# Interface mutations in a nanobody against a cupin domain protein

The starting design is a 123-residue nanobody (VHH) that cannot be placed with confidence on its target, an (S)-ureidoglycine aminohydrolase cupin domain-containing protein from Gammaproteobacteria. All structures and effects described here come from computational prediction, not measurement.

Target sequence: MNIKQIEDVVSFSRSGVEPAHETVSHEKVLSGEYKSATWLHFSDEQRGFISGEWEAGACRESFASEQDEFCHILDGHVRLTDDQGNSVQYGPGESFVIPAGFSGVWENIGTVKKLFVIA

Starting binder sequence: EVQLVESGGGVVQPGGSLRLSCAASGFSLSDYSSYWYRQAAGIERELIASITSDGDTSYVDSVKGRFTISRDNSENTMYLQMNSLRAEDTGLYYCASGKSSWPLVYLGYLLYWGQGTLVTVSS

Co-folded model of the target and the binder:
């Protein structure tokens, strides 16, 4: 185990990471195609730990997760709906975890930006 | 050692068919979701088909109805049956497997990758 120092600490605001852009268009996208940007600030492939930022315009997409995902909403509003049709909305400043095994619909109500951690 | 090895690529005329194979070793495909990606020249790699550990499949619109992803757990091998091939299907085809998280699966993070097999559709 290597001892880490301050230079190994990853700052999202200071990292200078350029986002990866994606146009998402497939059968699980319920709203028609949308564009997203992902800032991947930290990735530990061996441990499966990833963190960064994600931004996308209005969209509605059916998905299933195989890992736990922590989300913190920085801007915009999200509606999350489970497979039984129960839903909740989250807005700026709210945090939540989508546990592995969740299946449902993620909807951006307008443009949304979030912090995320996946483990 | 984890390894994915693609095979079955080649040259085919428009309207033709190919079957790609992805043999896994060092892990069981039945424990993970598995994926086919393709990369045309000058374009970023795109996810085209997926199959979950439970067997649920999904396809992008451009291949739905023409391509079929499947998995044989006893052979630890995944397949992509490609029918009615078009010139725009030309590219390097990769298989990938592992746990994934939406929406990072579109970027291929946390997946084990093969080396790719070339498919060329030309007359």
């Amino acid at each position: 185990m290597n001892i880490k120092q301050i230079e190994d600490v990853v700052s999202f605001s200071r990292s200078g990471v350029e986002p990866a852009h994606e146009t998402v268009s497939h059968e699980k996208v319920l709203s028609g195609e949308y564009k997203s940007a992902t800032w991947l600030h930290f990735s530990d492939e061996q441990r499966g730990f990833i963190s960064g930022e994600w931004e996308a315009g209005a969209c509605r997409e059916s998905f299933a997760s195989e890992q736990d995902e922590f989300c913190h909403i920085l801007d915009g509003h999200v509606r999350l709906t489970d497979d039984q049709g129960n839903s909740v909305q989250y807005g700026p400043g709210e945090s939540f975890v989508i546990p592995a095994g969740f299946s449902g619909v993620w909807e951006n109500i307008g443009t949304v930006k979030k912090l995320f951690v996946i483990a | 050692e984890v390894q994915l090895v693609e095979s079955g690529g080649g040259v085919v005329q428009p309207g033709g068919s190919l079957r790609l194979s992805c043999a896994a070793s060092g892990f069981s495909l039945s424990d993970y979701s598995s994926y086919w990606y393709r990369q045309a020249a000058g374009i970023e790699r795109e996810l085209i088909a997926s199959i979950t550990s439970d067997g649920d499949t999904s396809y992008v619109d451009s291949v739905k109805g023409r391509f079929t992803i499947s998995r044989d757990n006893s052979e630890n091998t995944m397949y992509l049956q490609m029918n009615s091939l078009r010139a725009e299907d030309t590219g390097l085809y990769y298989c990938a497997s592992g746990k994934s998280s939406w929406p990072l699966v579109y970027l291929g993070y946390l997946l084990y990758w093969g080396q790719g097999t070339l498919v060329t559709v030309s007359s």

Numbering is sequential along each chain, not by an antibody scheme. Each variant is made from the template, the best binder design up to that point.

## 1. S53R, S58D and P103H

The mutations replace Ser53 and Ser58 in CDR2 and Pro103 in CDR3, none of which has assignable contacts. Should the binder carry all three, its predicted affinity rises, and this variant becomes the template.

A defined pose emerges. Arg53 forms a salt bridge with target Glu66. Asp58 hydrogen-bonds to target His26 and the backbone of Glu27 and Lys28, despite Glu27's like charge. His103 lies against target Trp54 and Phe116 and hydrogen-bonds to Glu69 and Lys114. These polar pairings plausibly fix the orientation, though their contributions cannot be separated.

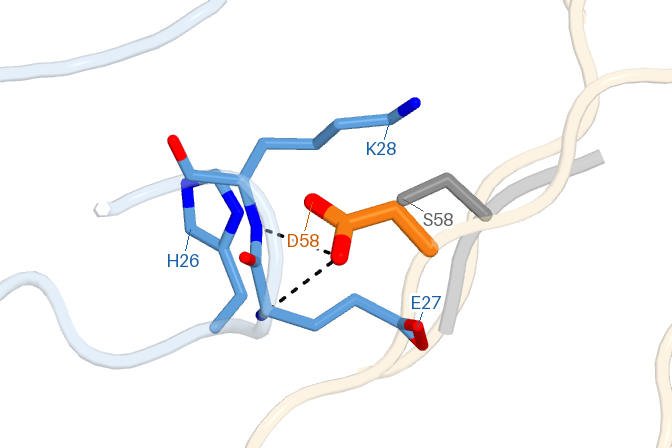
S58D beside target His26, Glu27 and Lys28, with the old side chain gray, the new one orange and target residues blue. Here and below, any dashes link polar atoms that lie close in one sampled model; the discussion ignores those that don't recur across predictions.

## 2. W102L

Trp102 in CDR3 rests against target Trp54, Glu61, Phe63 and Trp106. If W102L is made, binding is likely to be far poorer, so the template stands. No reliable pose remains, suggesting that short, branched leucine fits this largely aromatic pocket poorly.

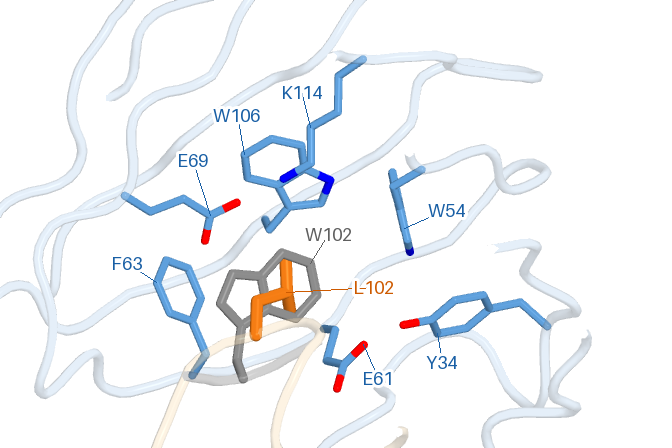
W102L among target Trp54, Glu61, Phe63 and Trp106.

## 3. S28T, S100N and H103Y

Ser28 in CDR1 makes no persistent contact, Ser100 in CDR3 hydrogen-bonds to target Ala64 and Glu66, and His103 to target Glu69 and Lys114. With these three mutations, the binder likely ranks above the template, which it replaces.

Asn100 and Tyr103 reproduce the earlier contacts, Thr28 stays unengaged, and some packing is lost elsewhere. The contacts do not explain the gain.

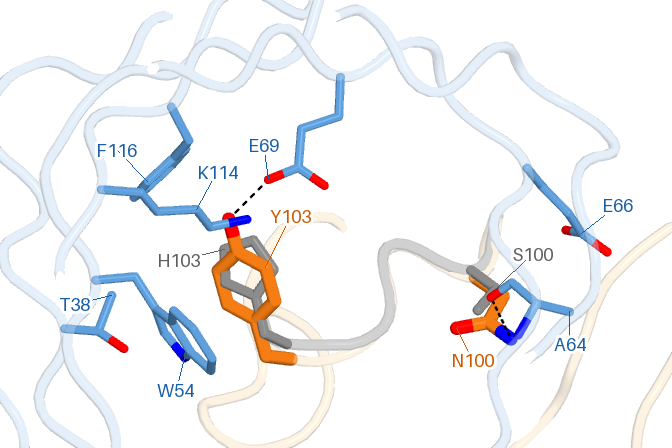
H103Y and S100N with target Trp54, Ala64, Glu66, Glu69 and Lys114.

## 4. N100L, W102F and L107Q

Asn100 bonds to target Ala64 and Glu66, Trp102 meets target Glu61, Phe63 and Trp106, and Leu107 covers target Ala20, Glu22 and Thr38. The binder is changed at all three CDR3 positions. What follows for predicted binding is severe impairment, and the template is kept.

The pose becomes uncertain. Phenylalanine cannot make tryptophan's hydrogen bond to target Glu61, and glutamine is more polar than leucine, but no single cause is isolated.

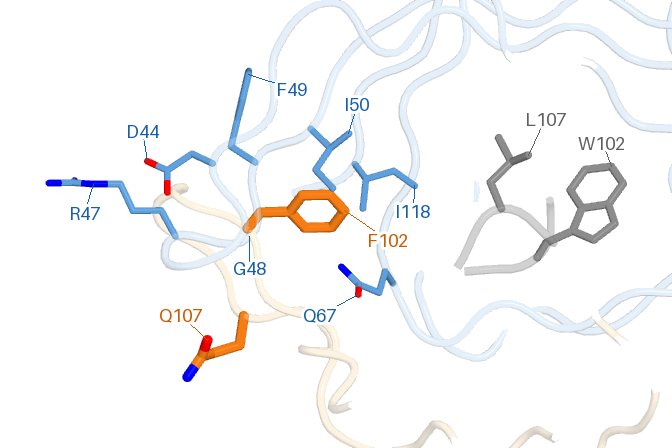
L107Q and W102F, with the variant laid onto the earlier pose and target Asp44, Phe49, Ile50 and Gln67 drawn.

## 5. L104V and Y106H

In CDR3, Leu104 touches target Phe116 and Ile118, while Tyr106 lies on target Val24 and hydrogen-bonds to His26 and Glu61. Should the binder carry both mutations, its computed affinity falls sharply, and neither is retained. The binder can no longer be placed reliably, perhaps because one or both shorter side chains fail to reach their partners.

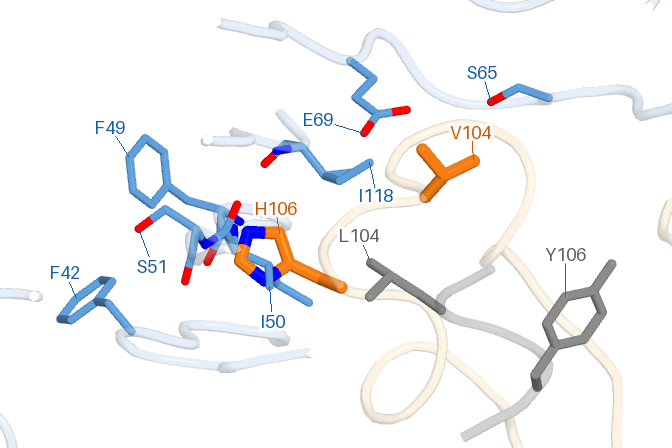
Y106H and L104V, with the variant laid onto the earlier pose and target Phe42, Ile50, Glu69 and Ile118 drawn.

## 6. L110G

Leu110, late in CDR3, leans on target Glu45 and Ile50. If L110G is made, binding is likely to be better, and the mutation is carried forward.

Gly110 only grazes target Glu45, but binder Tyr109 gains a hydrogen bond to target Ser43, and the backbone of binder Tyr59 gains one to target Glu27. Less bulk or more backbone freedom may let the binder settle more favorably.

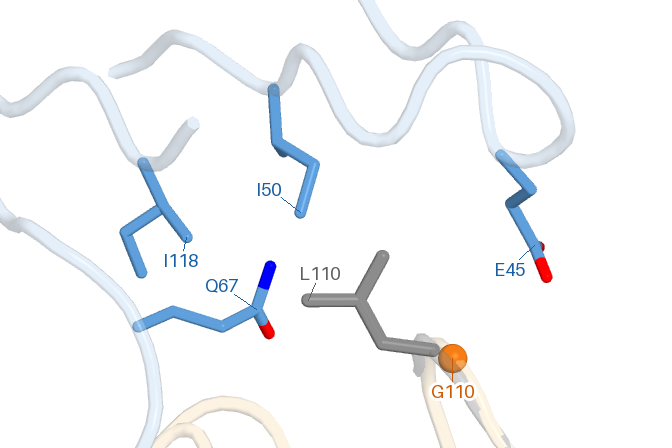
L110G near target Glu45, Ile50, Gln67 and Ile118.

## 7. N100S and Y103H

Asn100 bonds to target Ala64 and Glu66, and Tyr103 to target Glu69 and Lys114. With both returned to their previous identities, the binder likely ranks above the template and succeeds it.

Ser100 keeps only a backbone hydrogen bond to target Glu66, while His103 preserves tyrosine's hydrogen bonds. Framework Leu47 and Val60 gain backbone bonds to target His26, as binder Arg53 and Asp56 lose salt bridges. The opposite exchanges accompany a gain in variant 3, so preferences here may depend on the surrounding sequence.

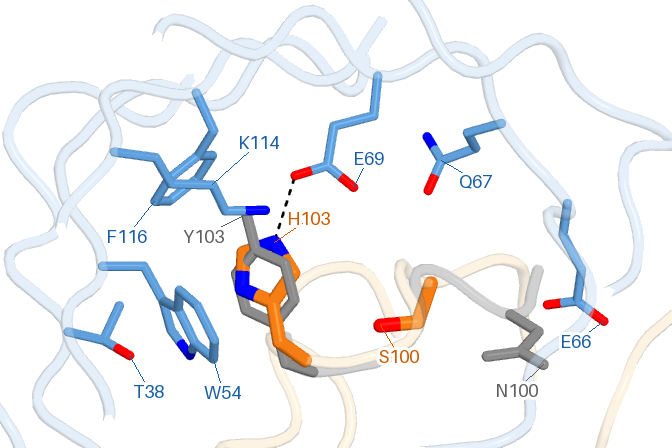
Y103H and N100S with target Trp54, Glu66, Glu69 and Lys114.

## 8. L104W

Leu104 sits against target Ile50, Phe116 and Ile118. The binder is changed by L104W, and the predicted consequence is severe impairment of binding. The template stays. The variant has no dependable pose, probably because the indole is too bulky for this hydrophobic patch.

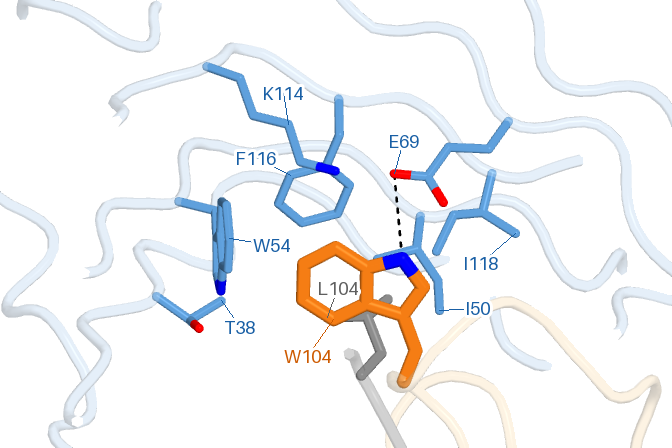
L104W near target Ile50, Phe116 and Ile118.

## 9. W102M

Trp102 contacts target Trp54, Glu61, Phe63 and Trp106. Should the binder carry W102M, its predicted affinity holds about steady, and the template keeps tryptophan.

Met102 touches target Phe63, Ile98 and Trp106. Binder Arg53 regains its salt bridge to target Glu66, while binder His103 loses its bond to target Glu69. An aromatic ring thus appears dispensable: flexible, unbranched methionine may adapt to the pocket where leucine cannot.

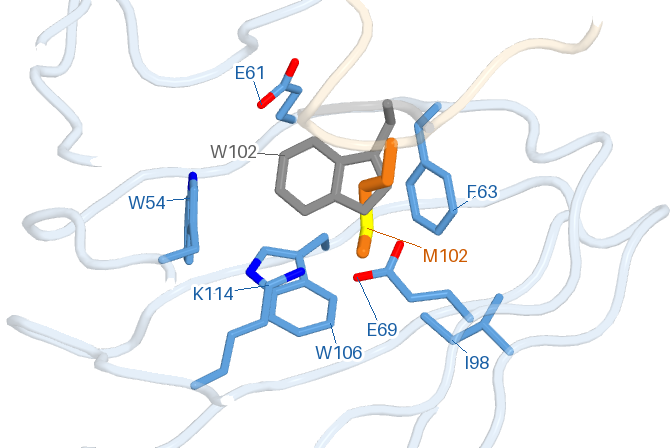
W102M among target Trp54, Phe63, Ile98 and Trp106.

## 10. D58S, K99R and S100R

Asp58 bonds to the target's His26–Lys28 loop, Lys99 lies along target Glu66 and Gln67, and Ser100 bonds to that same glutamate. If all three mutations are made, binding is likely to be far poorer, and they are discarded.

Both arginines maintain the earlier contacts. Ser58 touches the loop without hydrogen-bonding to it, and the framework's bonds to target His26 vanish. This suggests weaker anchoring of the loop, although D58S is not tested alone.

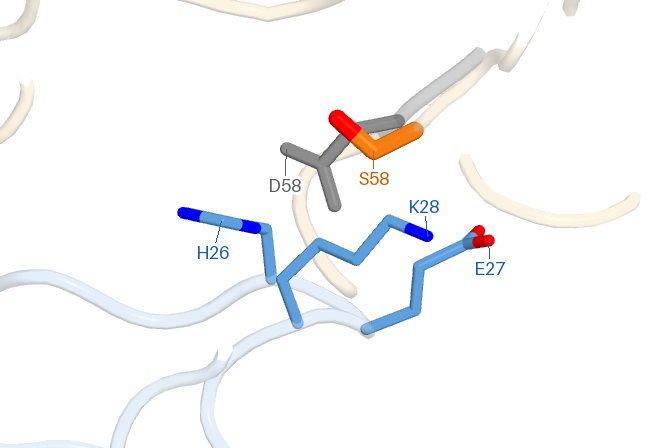
D58S beside target His26, Glu27 and Lys28.

## 11. D58S, W102R and H103Y

Asp58 holds the same target loop, Trp102 fills the aromatic pocket, and His103 bonds to target Glu69 and Lys114. With these mutations, the binder likely ranks far below the template, which is retained.

Tyr103 keeps histidine's hydrogen bonds. Arg102 forms a salt bridge with target Glu61 but brings positive charge near target Lys114, and Ser58 again lacks the bonds to the loop. Repulsion, lost anchoring or both could be responsible.

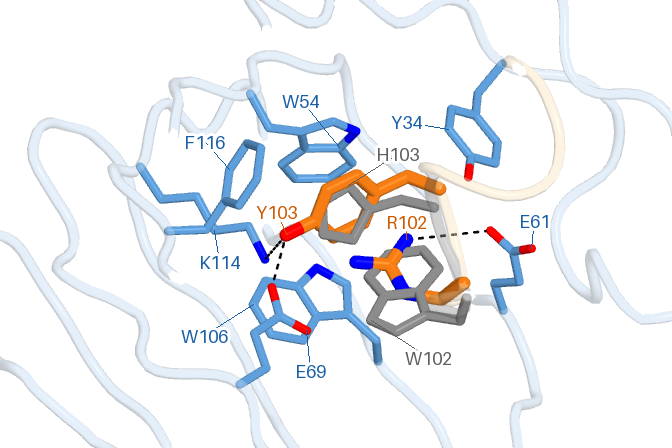
W102R and H103Y with target Trp54, Glu61, Glu69 and Lys114.

## 12. D58R and S100I

Asp58 bonds to target His26 and the adjoining backbone, and Ser100 to target Glu66. The binder is changed by both mutations. What follows for modelled binding is a large impairment, so neither is adopted.

The Ile100 backbone bonds to target Gln67 instead. Arg58 sits near the like-charged target Lys28, and the framework again releases target His26. Arginine cannot accept hydrogen bonds as aspartate does, which may contribute.

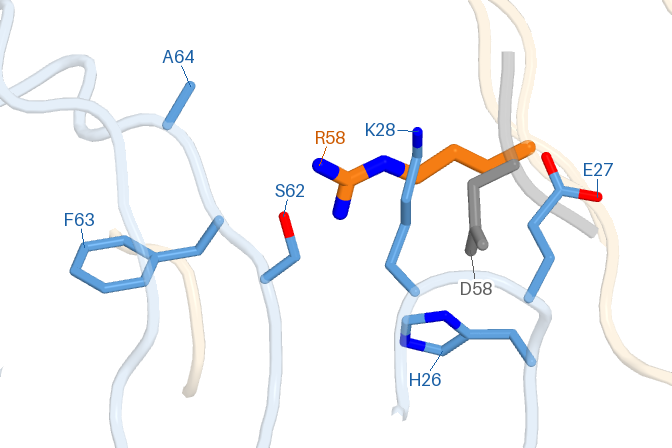
D58R near target His26, Glu27 and Lys28.

## 13. Y59L

Tyr59 in CDR2 hydrogen-bonds through its backbone to target Glu27. Should the binder carry Y59L, its expected affinity falls steeply, and tyrosine is kept.

Leu59 makes no lasting contact. Binder Leu47 and Asp58 lose bonds to target His26, while binder Thr52 and Arg53 engage target Glu66. Since leucine offers the same backbone groups, the ring may act indirectly by positioning this segment.

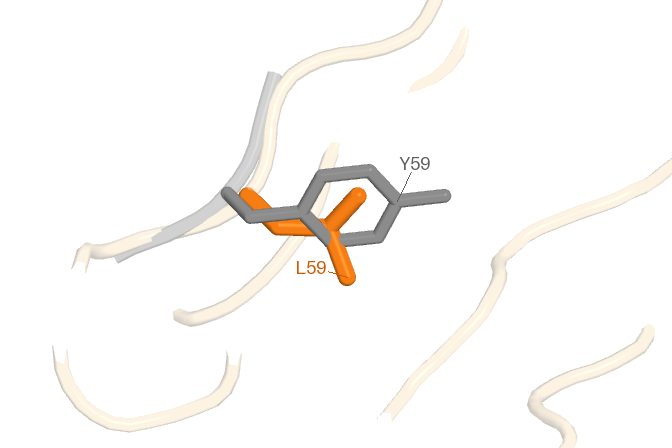
Y59L, with the old binder laid onto the new pose and no target residue close enough to draw.

## 14. Y106E

Tyr106 spans target Glu22, Val24, His26 and Lys28 and hydrogen-bonds to Glu61. If Y106E is made, binding is likely to be poorer, leaving the template unchanged.

The pose shifts, and Glu106 rests only against target His26, with its charge near target Glu22. Lost ring packing and repulsion probably both count against it.

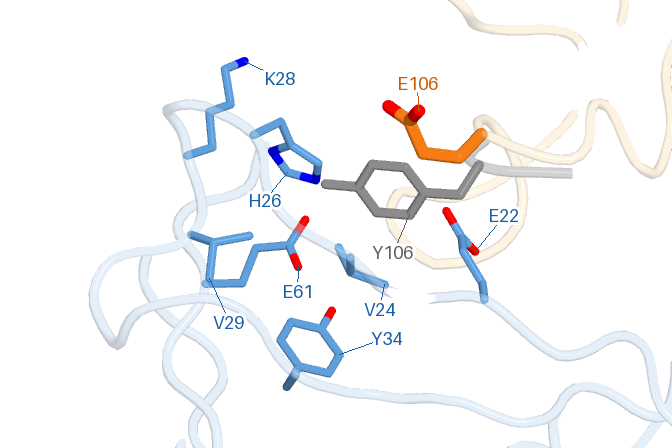
Y106E among target Glu22, Val24, His26, Lys28 and Glu61.

## 15. S101Y, W102P and Y109W

In CDR3, Ser101 touches target Ile118, Trp102 occupies the aromatic pocket, and Tyr109 meets target Leu40. With these mutations, the binder likely ranks far below the template, which stands. No credible pose is found. Proline could leave the pocket unfilled and distort CDR3, and the larger rings could crowd the interface, but these effects are not separated.

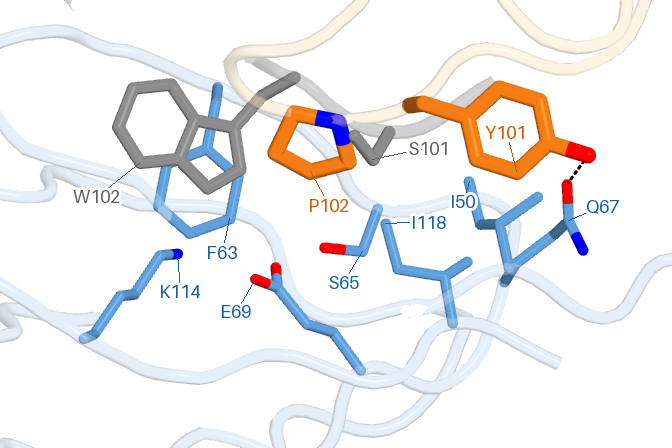
W102P and S101Y near target Ile50, Phe63, Gln67 and Ile118.

## Final design and target preferences

Variant 7 is the best design. It carries S28T, S53R, S58D, P103H and L110G, has a confidently modelled interface, and is predicted to bind far better than the start.

Final binder sequence: EVQLVESGGGVVQPGGSLRLSCAASGFTLSDYSSYWYRQAAGIERELIASITRDGDTDYVDSVKGRFTISRDNSENTMYLQMNSLRAEDTGLYYCASGKSSWHLVYLGYGLYWGQGTLVTVSS

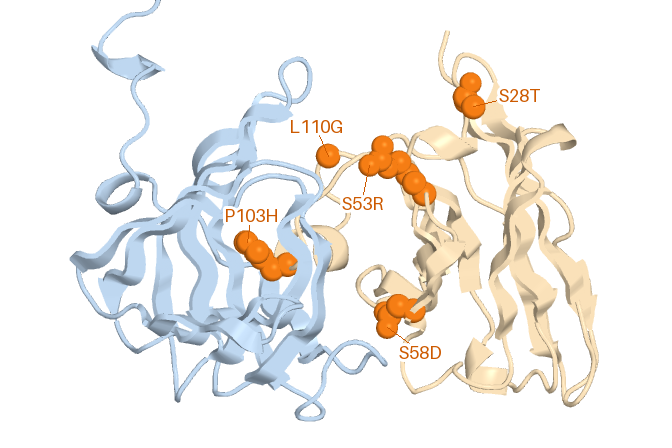
The final complex, with the target pale blue, the binder pale orange and side chains that differ from the start as orange spheres.

The predictions favor a CDR3 that matches the target's mixed aromatic and charged strand surface. This means tryptophan or methionine at binder position 102, a hydrogen-bonding ring at 103 (histidine, with tyrosine also accommodated), leucine at 104, tyrosine at 106, and glycine rather than leucine at 110. They also favor a second anchor on the target's Ser25–Lys28 loop, formed by binder Asp58 and Tyr59 with framework Leu47, Val60, Asp61 and Lys64.

They disfavor leucine at binder positions 59 or 102, tryptophan at 104 and glutamate at 106. Replacing Asp58 also looks unfavorable, although that evidence comes only from combined mutations.